The starting design was an antibody Fv set against a largely helical face of a DUF86 domain-containing protein from Actinomycetes.

Target sequence: MRTDAELAREALAHLDILRAHLDRGDYSDVLISDAVNMRLAAAIEVIERTSDDFRERAFGDRWKDIWSTRNRIAHGYAAVDGTILRATIENDLPAFESALRILLT

Starting design: VH: QVQLVQSGAEVKKPGSSVKVSCKASGYTFTFSVMHWVRQAPGQGLEWIGVIIPRTQYAAYNQKFKGRATITADKSTSTAYMELSSLRSEDTAVYYCARGSKIPKVGYQGMWVWGQGTLVTVSS VL: QIQLTQSPSSLSASVGDRVTITCSASSSITLNYWYQQKPGKAPKAWIYKASNLASGVPSRFSGSGSGTDYTLTISSLQPEDFATYYCQQGYELPYTFGGGTKVEIK

Structure prediction before any mutation:
Amino acid sequence: MRTDAELAREALAHLDILRAHLDRGDYSDVLISDAVNMRLAAAIEVIERTSDDFRERAFGDRWKDIWSTRNRIAHGYAAVDGTILRATIENDLPAFESALRILLT
Amino acid sequence: QVQLVQSGAEVKKPGSSVKVSCKASGYTFTFSVMHWVRQAPGQGLEWIGVIIPRTQYAAYNQKFKGRATITADKSTSTAYMELSSLRSEDTAVYYCARGSKIPKVGYQGMWVWGQGTLVTVSS
Amino acid sequence: QIQLTQSPSSLSASVGDRVTITCSASSSITLNYWYQQKPGKAPKAWIYKASNLASGVPSRFSGSGSGTDYTLTISSLQPEDFATYYCQQGYELPYTFGGGTKVEIK
């Protein structure tokens, strides 16, 4: 059974790869956006496996919207509407990644 | 235009507390994090801590844990840093700094800085 | 915690000189930043992720490095480059800064 800290490190590894994809191009490139979507969804799925207490401390009432982003990716909606995914990357991911790094201390 | 405007300079006695404010404008306050950094006269930069305004969760440099309290008021887009049990070595300029929102930069870069607040601790 | 050692702590150089500042981390990092600070002013973001210039930074500035060793280079020093430069790691908490390098014009 993996701890919340082990799961947070795995999620951060996905986000590091997401960032590496964005070094190669921008979100308007379908190959880049597909790779970014895959890594974002993977990171969120890993965090879904953490305790409720961890998610409450890290994300509060935002977890519901974060999980909704993963569902939109899984159903193909994010590939059709790149504006939502770009907004997630710019407006939610800074707090998301920062929360993970803070809770590993 | 993104701006962080800090409260004015303060003169404090040893043993007292100080609370510095940092008013953010030009961006949505809950979409990033706020750092606090200090600089003693003639010295380098020292990270105090960070707050996530969305959740009110804060983390501290262990050096300041127990004395520093970082808070945020979402309704006024203002972050606060309070330092208690002041000593003369706490004399410094205190800065707030917003984390980057640019994924390529990395969110841990201190991208926009307040003008600084001088806190002087003297008998 | 990760210590950052900058070298030199200060230097004097002439306009037009090539200047190199180093930052050595006590363990490997993947997120490093450089800041420029002029007297009486807040720091400004200058270089991110080893080699990328922040918006508005003159092209005479460059950065390099990976792992534990990072450099900031000014190819032809100008009077407005007289400042203190700090490296920072954003890899793990607590975030830490190098001790700074003060660049003075002769």

Heavy-chain Val50, Ile52, Tyr57 and Ala59, all in CDR-H2, gathered around the target's Ile102, while CDR-H3 and the light chain met neighbouring helical surfaces. Numbering runs sequentially along each chain. All structures and binding outcomes here are predictions, with no experiment behind them.

The first trial put leucine in place of heavy-chain Val33 (CDR-H1) and asparagine in place of light-chain Leu93 (CDR-L3). All told, the variant was predicted to bind far more weakly. No reliable pose emerged. Val33 had only grazed target Ser98, but Leu93 had rested on target Ile102 and Thr105, packing that a polar amide may have served poorly.

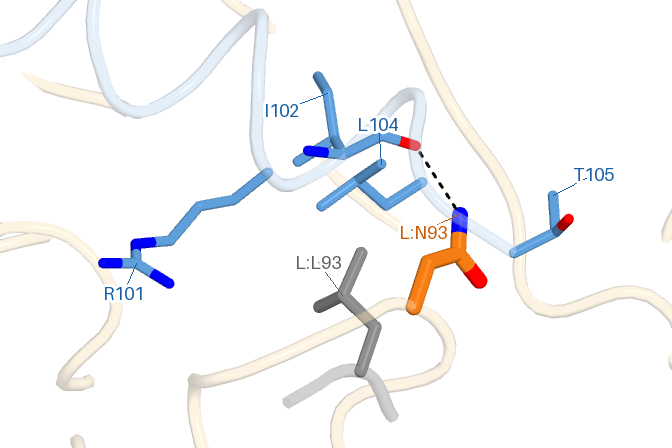
Light-chain Leu93 (gray) and its asparagine replacement (orange) beside target Ile102 and Thr105 (blue). Dashes in these pictures mark polar contacts in a single prediction; the discussion ignores those that don't recur across predictions.

With isoleucine in place of heavy-chain Phe31 (CDR-H1) and asparagine in place of heavy-chain Ile52, predicted binding fell steeply. The pose became uncertain. Phe31 had lain against target Asn91, and Ile52 against target Ala99 and Ile102, a nonpolar patch probably ill suited to asparagine.

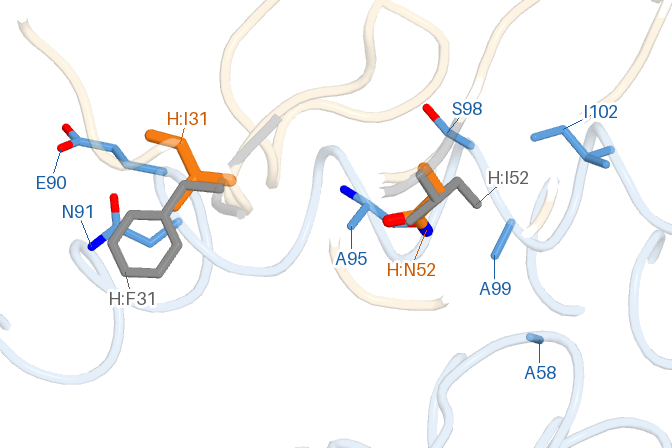
Heavy-chain Ile31 and Asn52, overlaid on the earlier pose, near target Asn91, Ala99 and Ile102.

Carrying histidine in place of light-chain Leu31 (CDR-L1) and glutamate in place of light-chain Lys49 (CDR-L2), the modelled complex appeared about as stable as before. Histidine turned a marginal contact with target Arg101 into packing and a hydrogen bond, while glutamate gave up lysine's salt bridge to target Asp23. Gain and loss may have cancelled, and the start remained the working design.

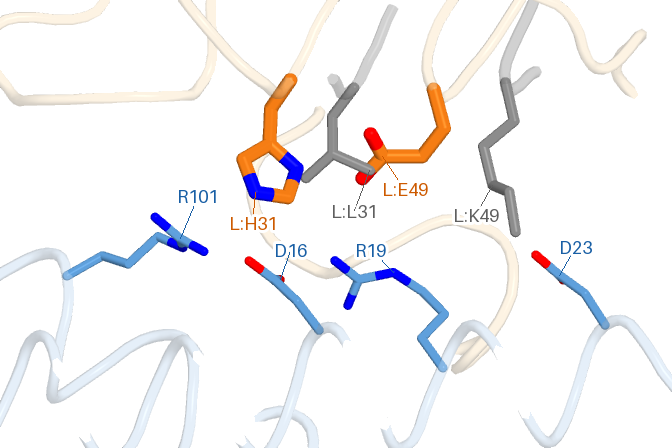
The light-chain His31 and Glu49 substitutions near target Arg19, Asp23 and Arg101.

Tyrosine in place of light-chain Leu31, with isoleucine in place of light-chain Leu93, gave a variant expected to bind far more weakly. It had no dependable pose. Either a bulky ring near target Arg101 or altered branching against target Ile102 could have spoiled the fit.

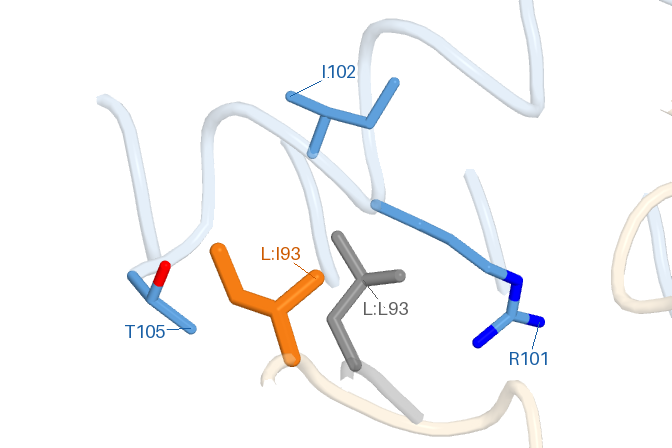
Isoleucine in place of light-chain Leu93 beside target Ile102 and Thr105.

With histidine in place of heavy-chain Tyr57 and alanine in place of heavy-chain Lys101 (CDR-H3), computed binding dropped sharply. The Fv could not be placed with confidence. Tyr57 had covered target Ile102 and Leu103, whereas Lys101 had merely brushed the surface, so the smaller, more polar ring seemed the likelier cause.

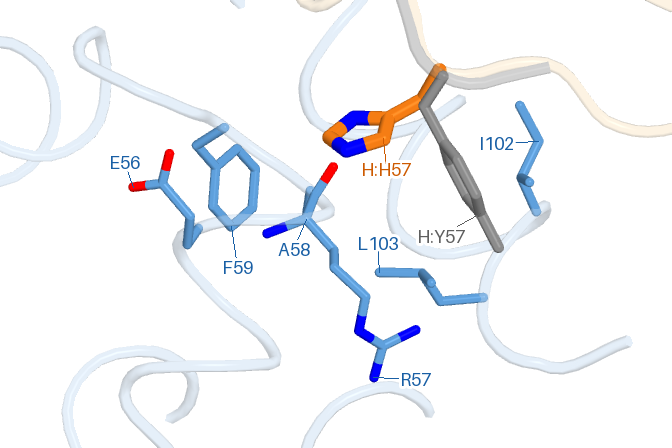
Heavy-chain His57, overlaid on the earlier pose, near target Ile102 and Leu103.

Carrying methionine in place of heavy-chain Lys104 and lysine in place of heavy-chain Gln108, both in CDR-H3, the modelled complex appeared much less stable. The original residues had touched target Leu22 and Arg101, respectively. No clear pose resulted, but a new positive charge beside that arginine may have been repelled.

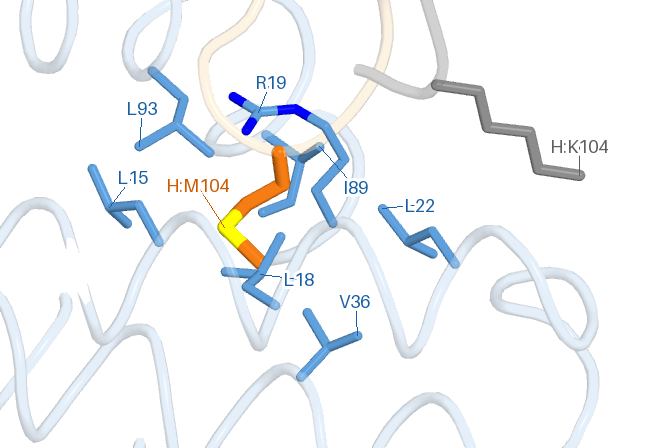
Heavy-chain Met104, overlaid on the earlier pose, near target Leu22.

The next trial made three heavy-chain substitutions: proline in place of Phe31, histidine in place of Arg54 (CDR-H2) and glycine in place of Lys104. All told, the variant was predicted to bind more strongly, and it became the working design. Arg54 had formed a salt bridge with target Asp92 but sat close to the like charge of target Arg62. Histidine still lay against Arg62 and hydrogen-bonded to target Asp61 and the Phe59 backbone. Proline and glycine gave up packing on target Asn91 and Leu22, while heavy-chain Tyr107 shifted toward target Ala95 and Ser98. Relief of repulsion plausibly helped, though no substitution was tested alone.

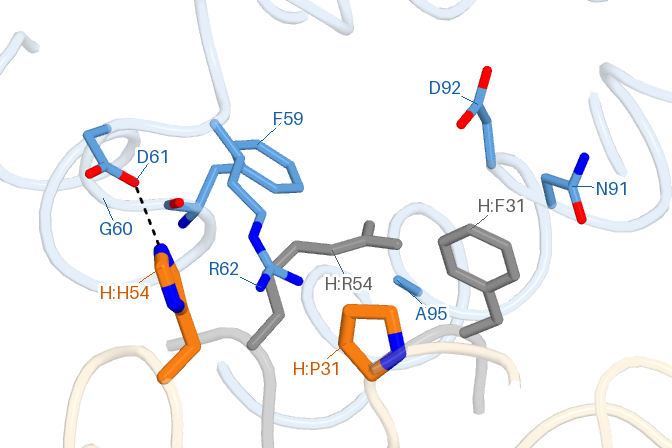
The heavy-chain His54 and Pro31 substitutions near target Phe59, Asp61 and Arg62.

With arginine in place of heavy-chain Lys101 and isoleucine in place of heavy-chain Tyr107 (CDR-H3), predicted binding fell far below that of the working design. The pose was unresolved. Lysine had hydrogen-bonded to target Asn91, and tyrosine had spread over target Pro94, Ala95 and Ser98, small residues that may suit a flat ring better than a branched chain.

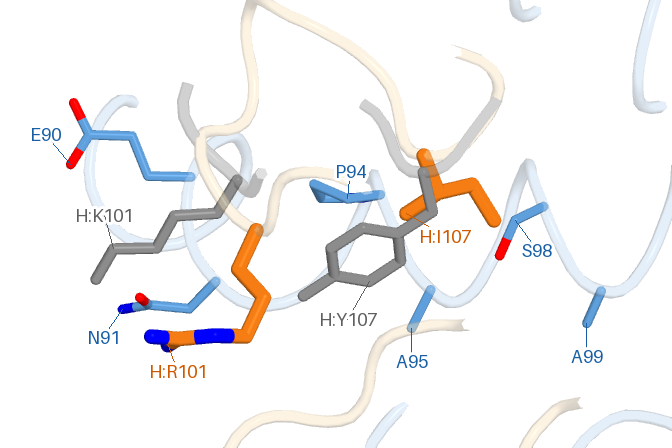
Heavy-chain Arg101 and Ile107, overlaid on the earlier pose, near target Asn91, Pro94 and Ser98.

Carrying tryptophan in place of both heavy-chain Ile52 and Tyr107, and phenylalanine in place of light-chain Tyr95 (CDR-L3), the complex was computed to be far less stable. No convincing pose remained. Tyr95 had scarcely reached target Arg101, so crowding of the helix by two large indoles seemed the more plausible explanation.

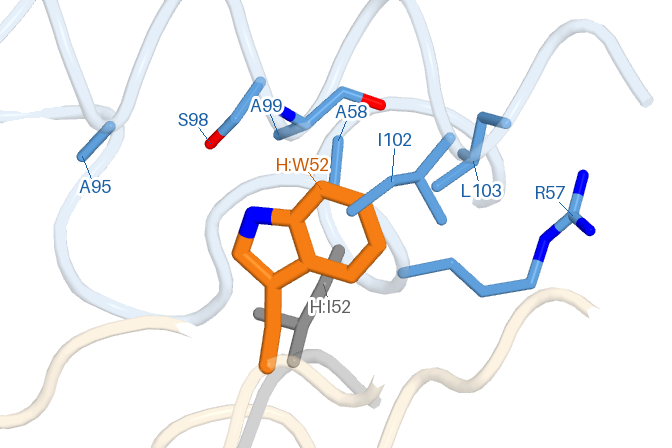
Heavy-chain Trp52, overlaid on the earlier pose, near target Ala99 and Ile102.

Asparagine in place of heavy-chain Tyr57, with isoleucine in place of light-chain Tyr91 (CDR-L3), gave a variant predicted to bind much more weakly. Its placement was uncertain. Tyr91 had hydrogen-bonded through its backbone to target Arg101, and Tyr57 had spanned target Arg57, Ile102 and Leu103, probably too broad a surface for asparagine.

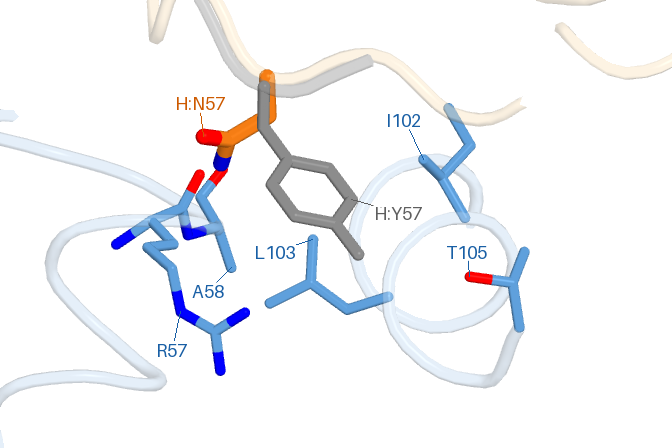
Heavy-chain Asn57, overlaid on the earlier pose, near target Arg57, Ile102 and Leu103.

With leucine in place of heavy-chain Ala59 and methionine in place of heavy-chain Tyr107, expected binding declined steeply. There was no trustworthy pose. Leucine may have lacked room where alanine skimmed target Ile102 and Thr105, and flexible methionine may have replaced the ring poorly over target Pro94.

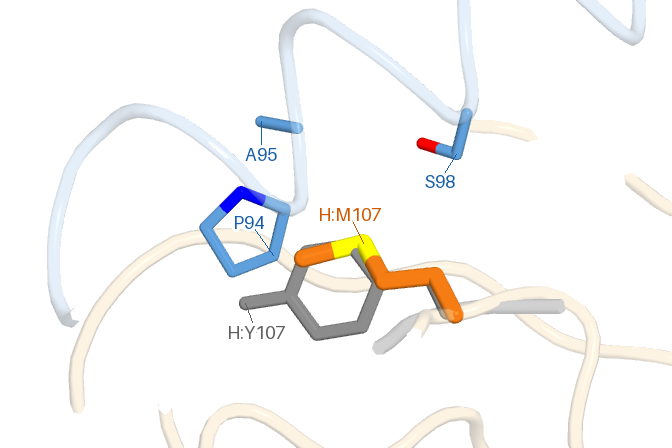
Heavy-chain Met107, overlaid on the earlier pose, near target Pro94, Ala95 and Ser98.

Carrying aspartate in place of heavy-chain Pro31 and valine in place of light-chain Tyr95, the modelled complex appeared about as stable as the working design. Aspartate formed a salt bridge with target Arg62, which proline had only grazed, and heavy-chain Thr30 gained hydrogen bonds to the same arginine. However, valine made no lasting contact, heavy-chain Gln108 let go of target Glu97 and Arg101, and heavy-chain His54 lost its bond to target Phe59. These changes perhaps balanced, and neither substitution was kept.

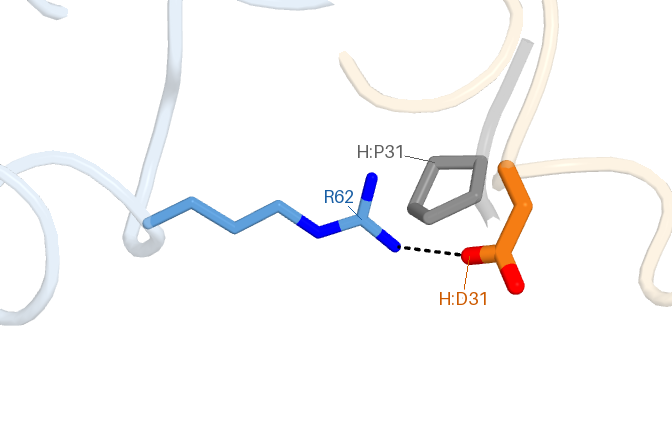
Aspartate in place of heavy-chain Pro31 beside target Arg62.

Another trial put leucine in place of heavy-chain Val50 and asparagine in place of heavy-chain Tyr107. Overall, the variant was predicted to bind far more weakly. It lacked a credible pose. Leucine may have overfilled valine's space against target Ile102, while asparagine offered little to cover target Pro94 and Ala95.

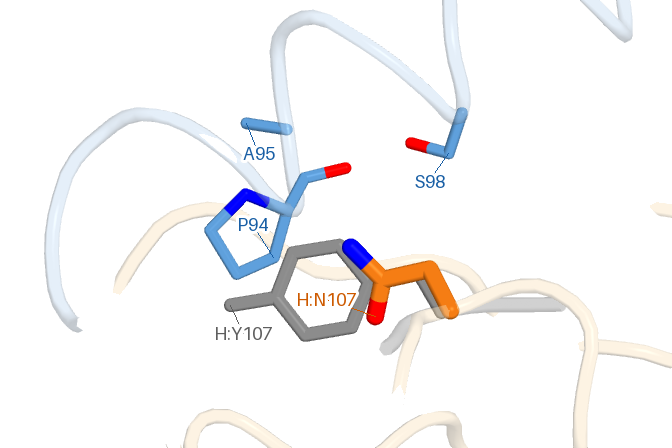
Heavy-chain Asn107, overlaid on the earlier pose, near target Pro94, Ala95 and Ser98.

With aspartate in place of heavy-chain Pro31 and leucine in place of heavy-chain Gln108, predicted binding rose, and both entered the working design. Aspartate again paired with target Arg62. Leucine surrendered glutamine's hydrogen bond to target Glu97 but nestled against target Ser98, Arg101 and Ile102, apparently extending the nonpolar core. The two contributions could not be separated, since the earlier aspartate variant also had a second substitution.

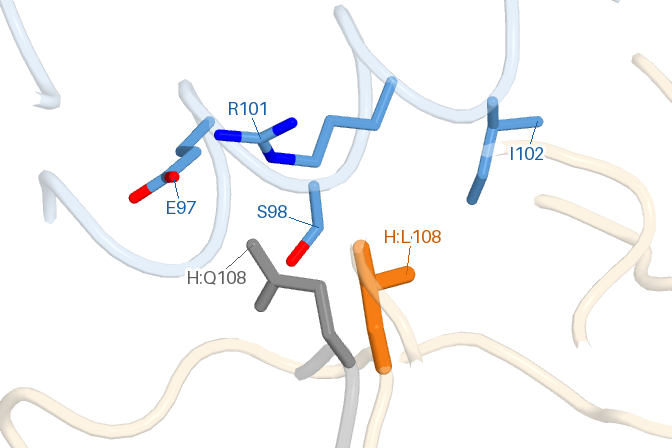
Leucine in place of heavy-chain Gln108 among target Glu97, Ser98, Arg101 and Ile102.

Carrying tyrosine in place of heavy-chain Thr55 (CDR-H2), phenylalanine in place of heavy-chain Ala59 and histidine in place of light-chain Thr30 (CDR-L1), the computed complex appeared far less stable. Its geometry was unsettled. Thr55 had fitted against target Arg57 and Phe59, hydrogen-bonding to the former's backbone, and Ala59 had met target Thr105. Rings may have been too large for these spots, whereas light-chain Thr30 had hardly touched the target.

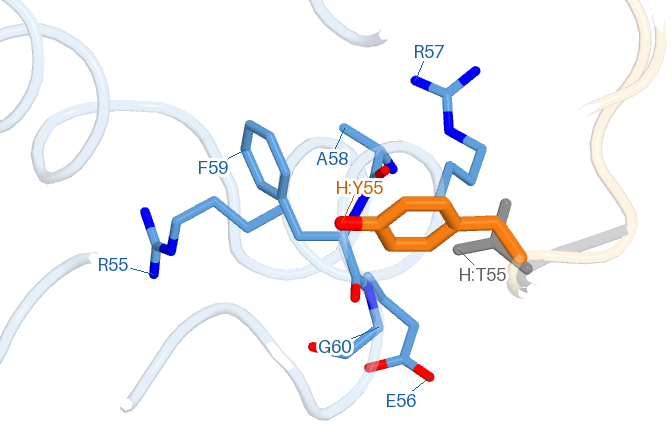
Heavy-chain Tyr55, overlaid on the earlier pose, near target Arg57 and Phe59.

Asparagine in place of heavy-chain Gly106, with aspartate in place of heavy-chain Trp111, both in CDR-H3, gave a variant predicted to bind more strongly. Both were carried forward. Where glycine had made only glancing contact, asparagine lay against target Glu97 and hydrogen-bonded to it. Heavy-chain Gly104 gained a backbone-to-backbone bond with target Glu90, and light-chain Tyr91 a hydrogen bond to target Asp16. Neither residue at position 111 held a target contact, so any effect there was presumably indirect.

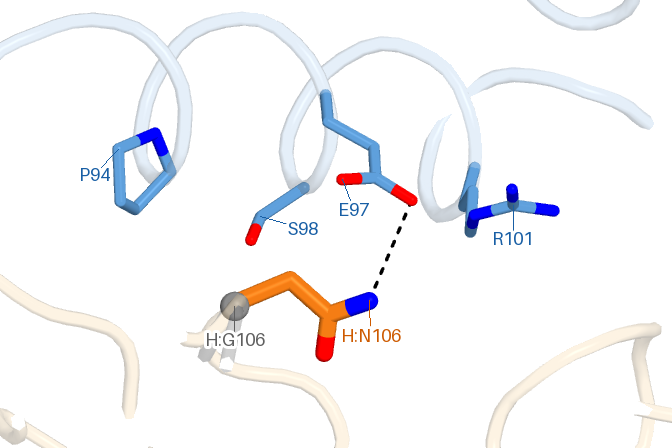
Asparagine in place of heavy-chain Gly106 near target Pro94, Glu97 and Ser98.

With tyrosine in place of heavy-chain His54, serine in place of light-chain Gly90 (CDR-L3) and glutamine in place of light-chain Tyr91, predicted binding stayed roughly level. Tyrosine preserved histidine's contacts with target Asp61 and Arg62, and serine, like glycine, only skirted target Arg101. Glutamine lost the bonds to target Asp16 and Arg101, and the contacts did not explain why that cost so little. The working design was unchanged.

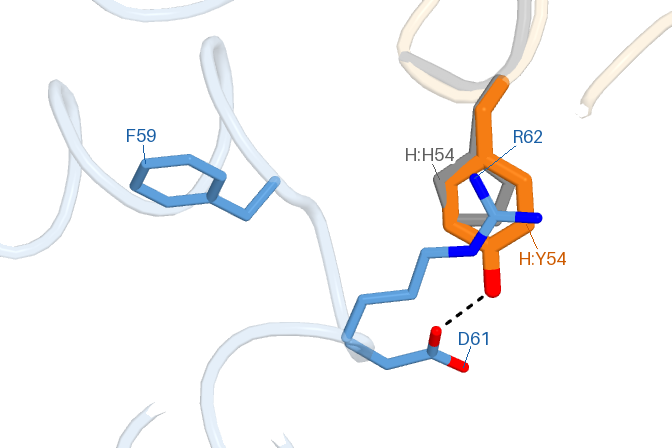
Tyrosine in place of heavy-chain His54 beside target Asp61 and Arg62.

The best design overall therefore carried heavy-chain Asp31, His54, Gly104, Asn106, Leu108 and Asp111 with the original light chain. It was predicted to bind far more strongly than the start, through a confidently modelled interface.

Final design: VH: QVQLVQSGAEVKKPGSSVKVSCKASGYTFTDSVMHWVRQAPGQGLEWIGVIIPHTQYAAYNQKFKGRATITADKSTSTAYMELSSLRSEDTAVYYCARGSKIPGVNYLGMDVWGQGTLVTVSS VL: QIQLTQSPSSLSASVGDRVTITCSASSSITLNYWYQQKPGKAPKAWIYKASNLASGVPSRFSGSGSGTDYTLTISSLQPEDFATYYCQQGYELPYTFGGGTKVEIK

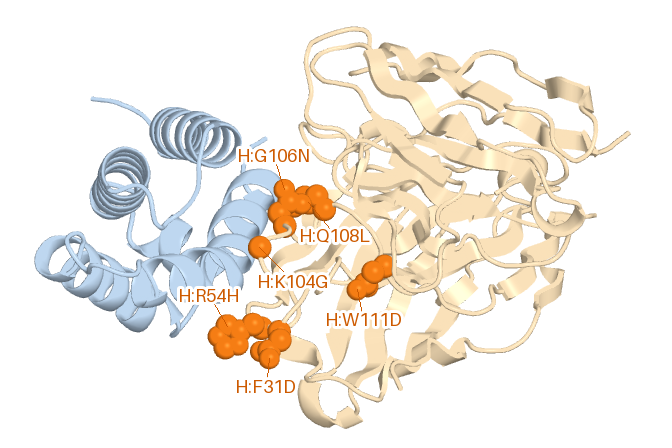
The final complex, with the target pale blue, the binder pale orange and side chains differing from the start as orange spheres.

The predictions favored a close-fitting, largely nonpolar cluster around target Ile102, built from heavy-chain Val33, Val50, Ile52, Tyr57 and Leu108, with heavy-chain Tyr107 across target Pro94, Ala95 and Ser98. Around this core they favored complementary polar groups on the heavy chain: an acid at 31 for target Arg62, a hydrogen-bonding ring at 54 for target Asp61, and an amide at 106 for target Glu97. Small residues served at heavy-chain 55, 59 and 104.

They argued against positive charge beside target Arg62 or Arg101, added bulk or polarity in the core, and replacement of heavy-chain Tyr57, heavy-chain Tyr107 or light-chain Leu93. Because every trial combined substitutions, each preference remained an inference, best supported where different replacements at one position shared an outcome.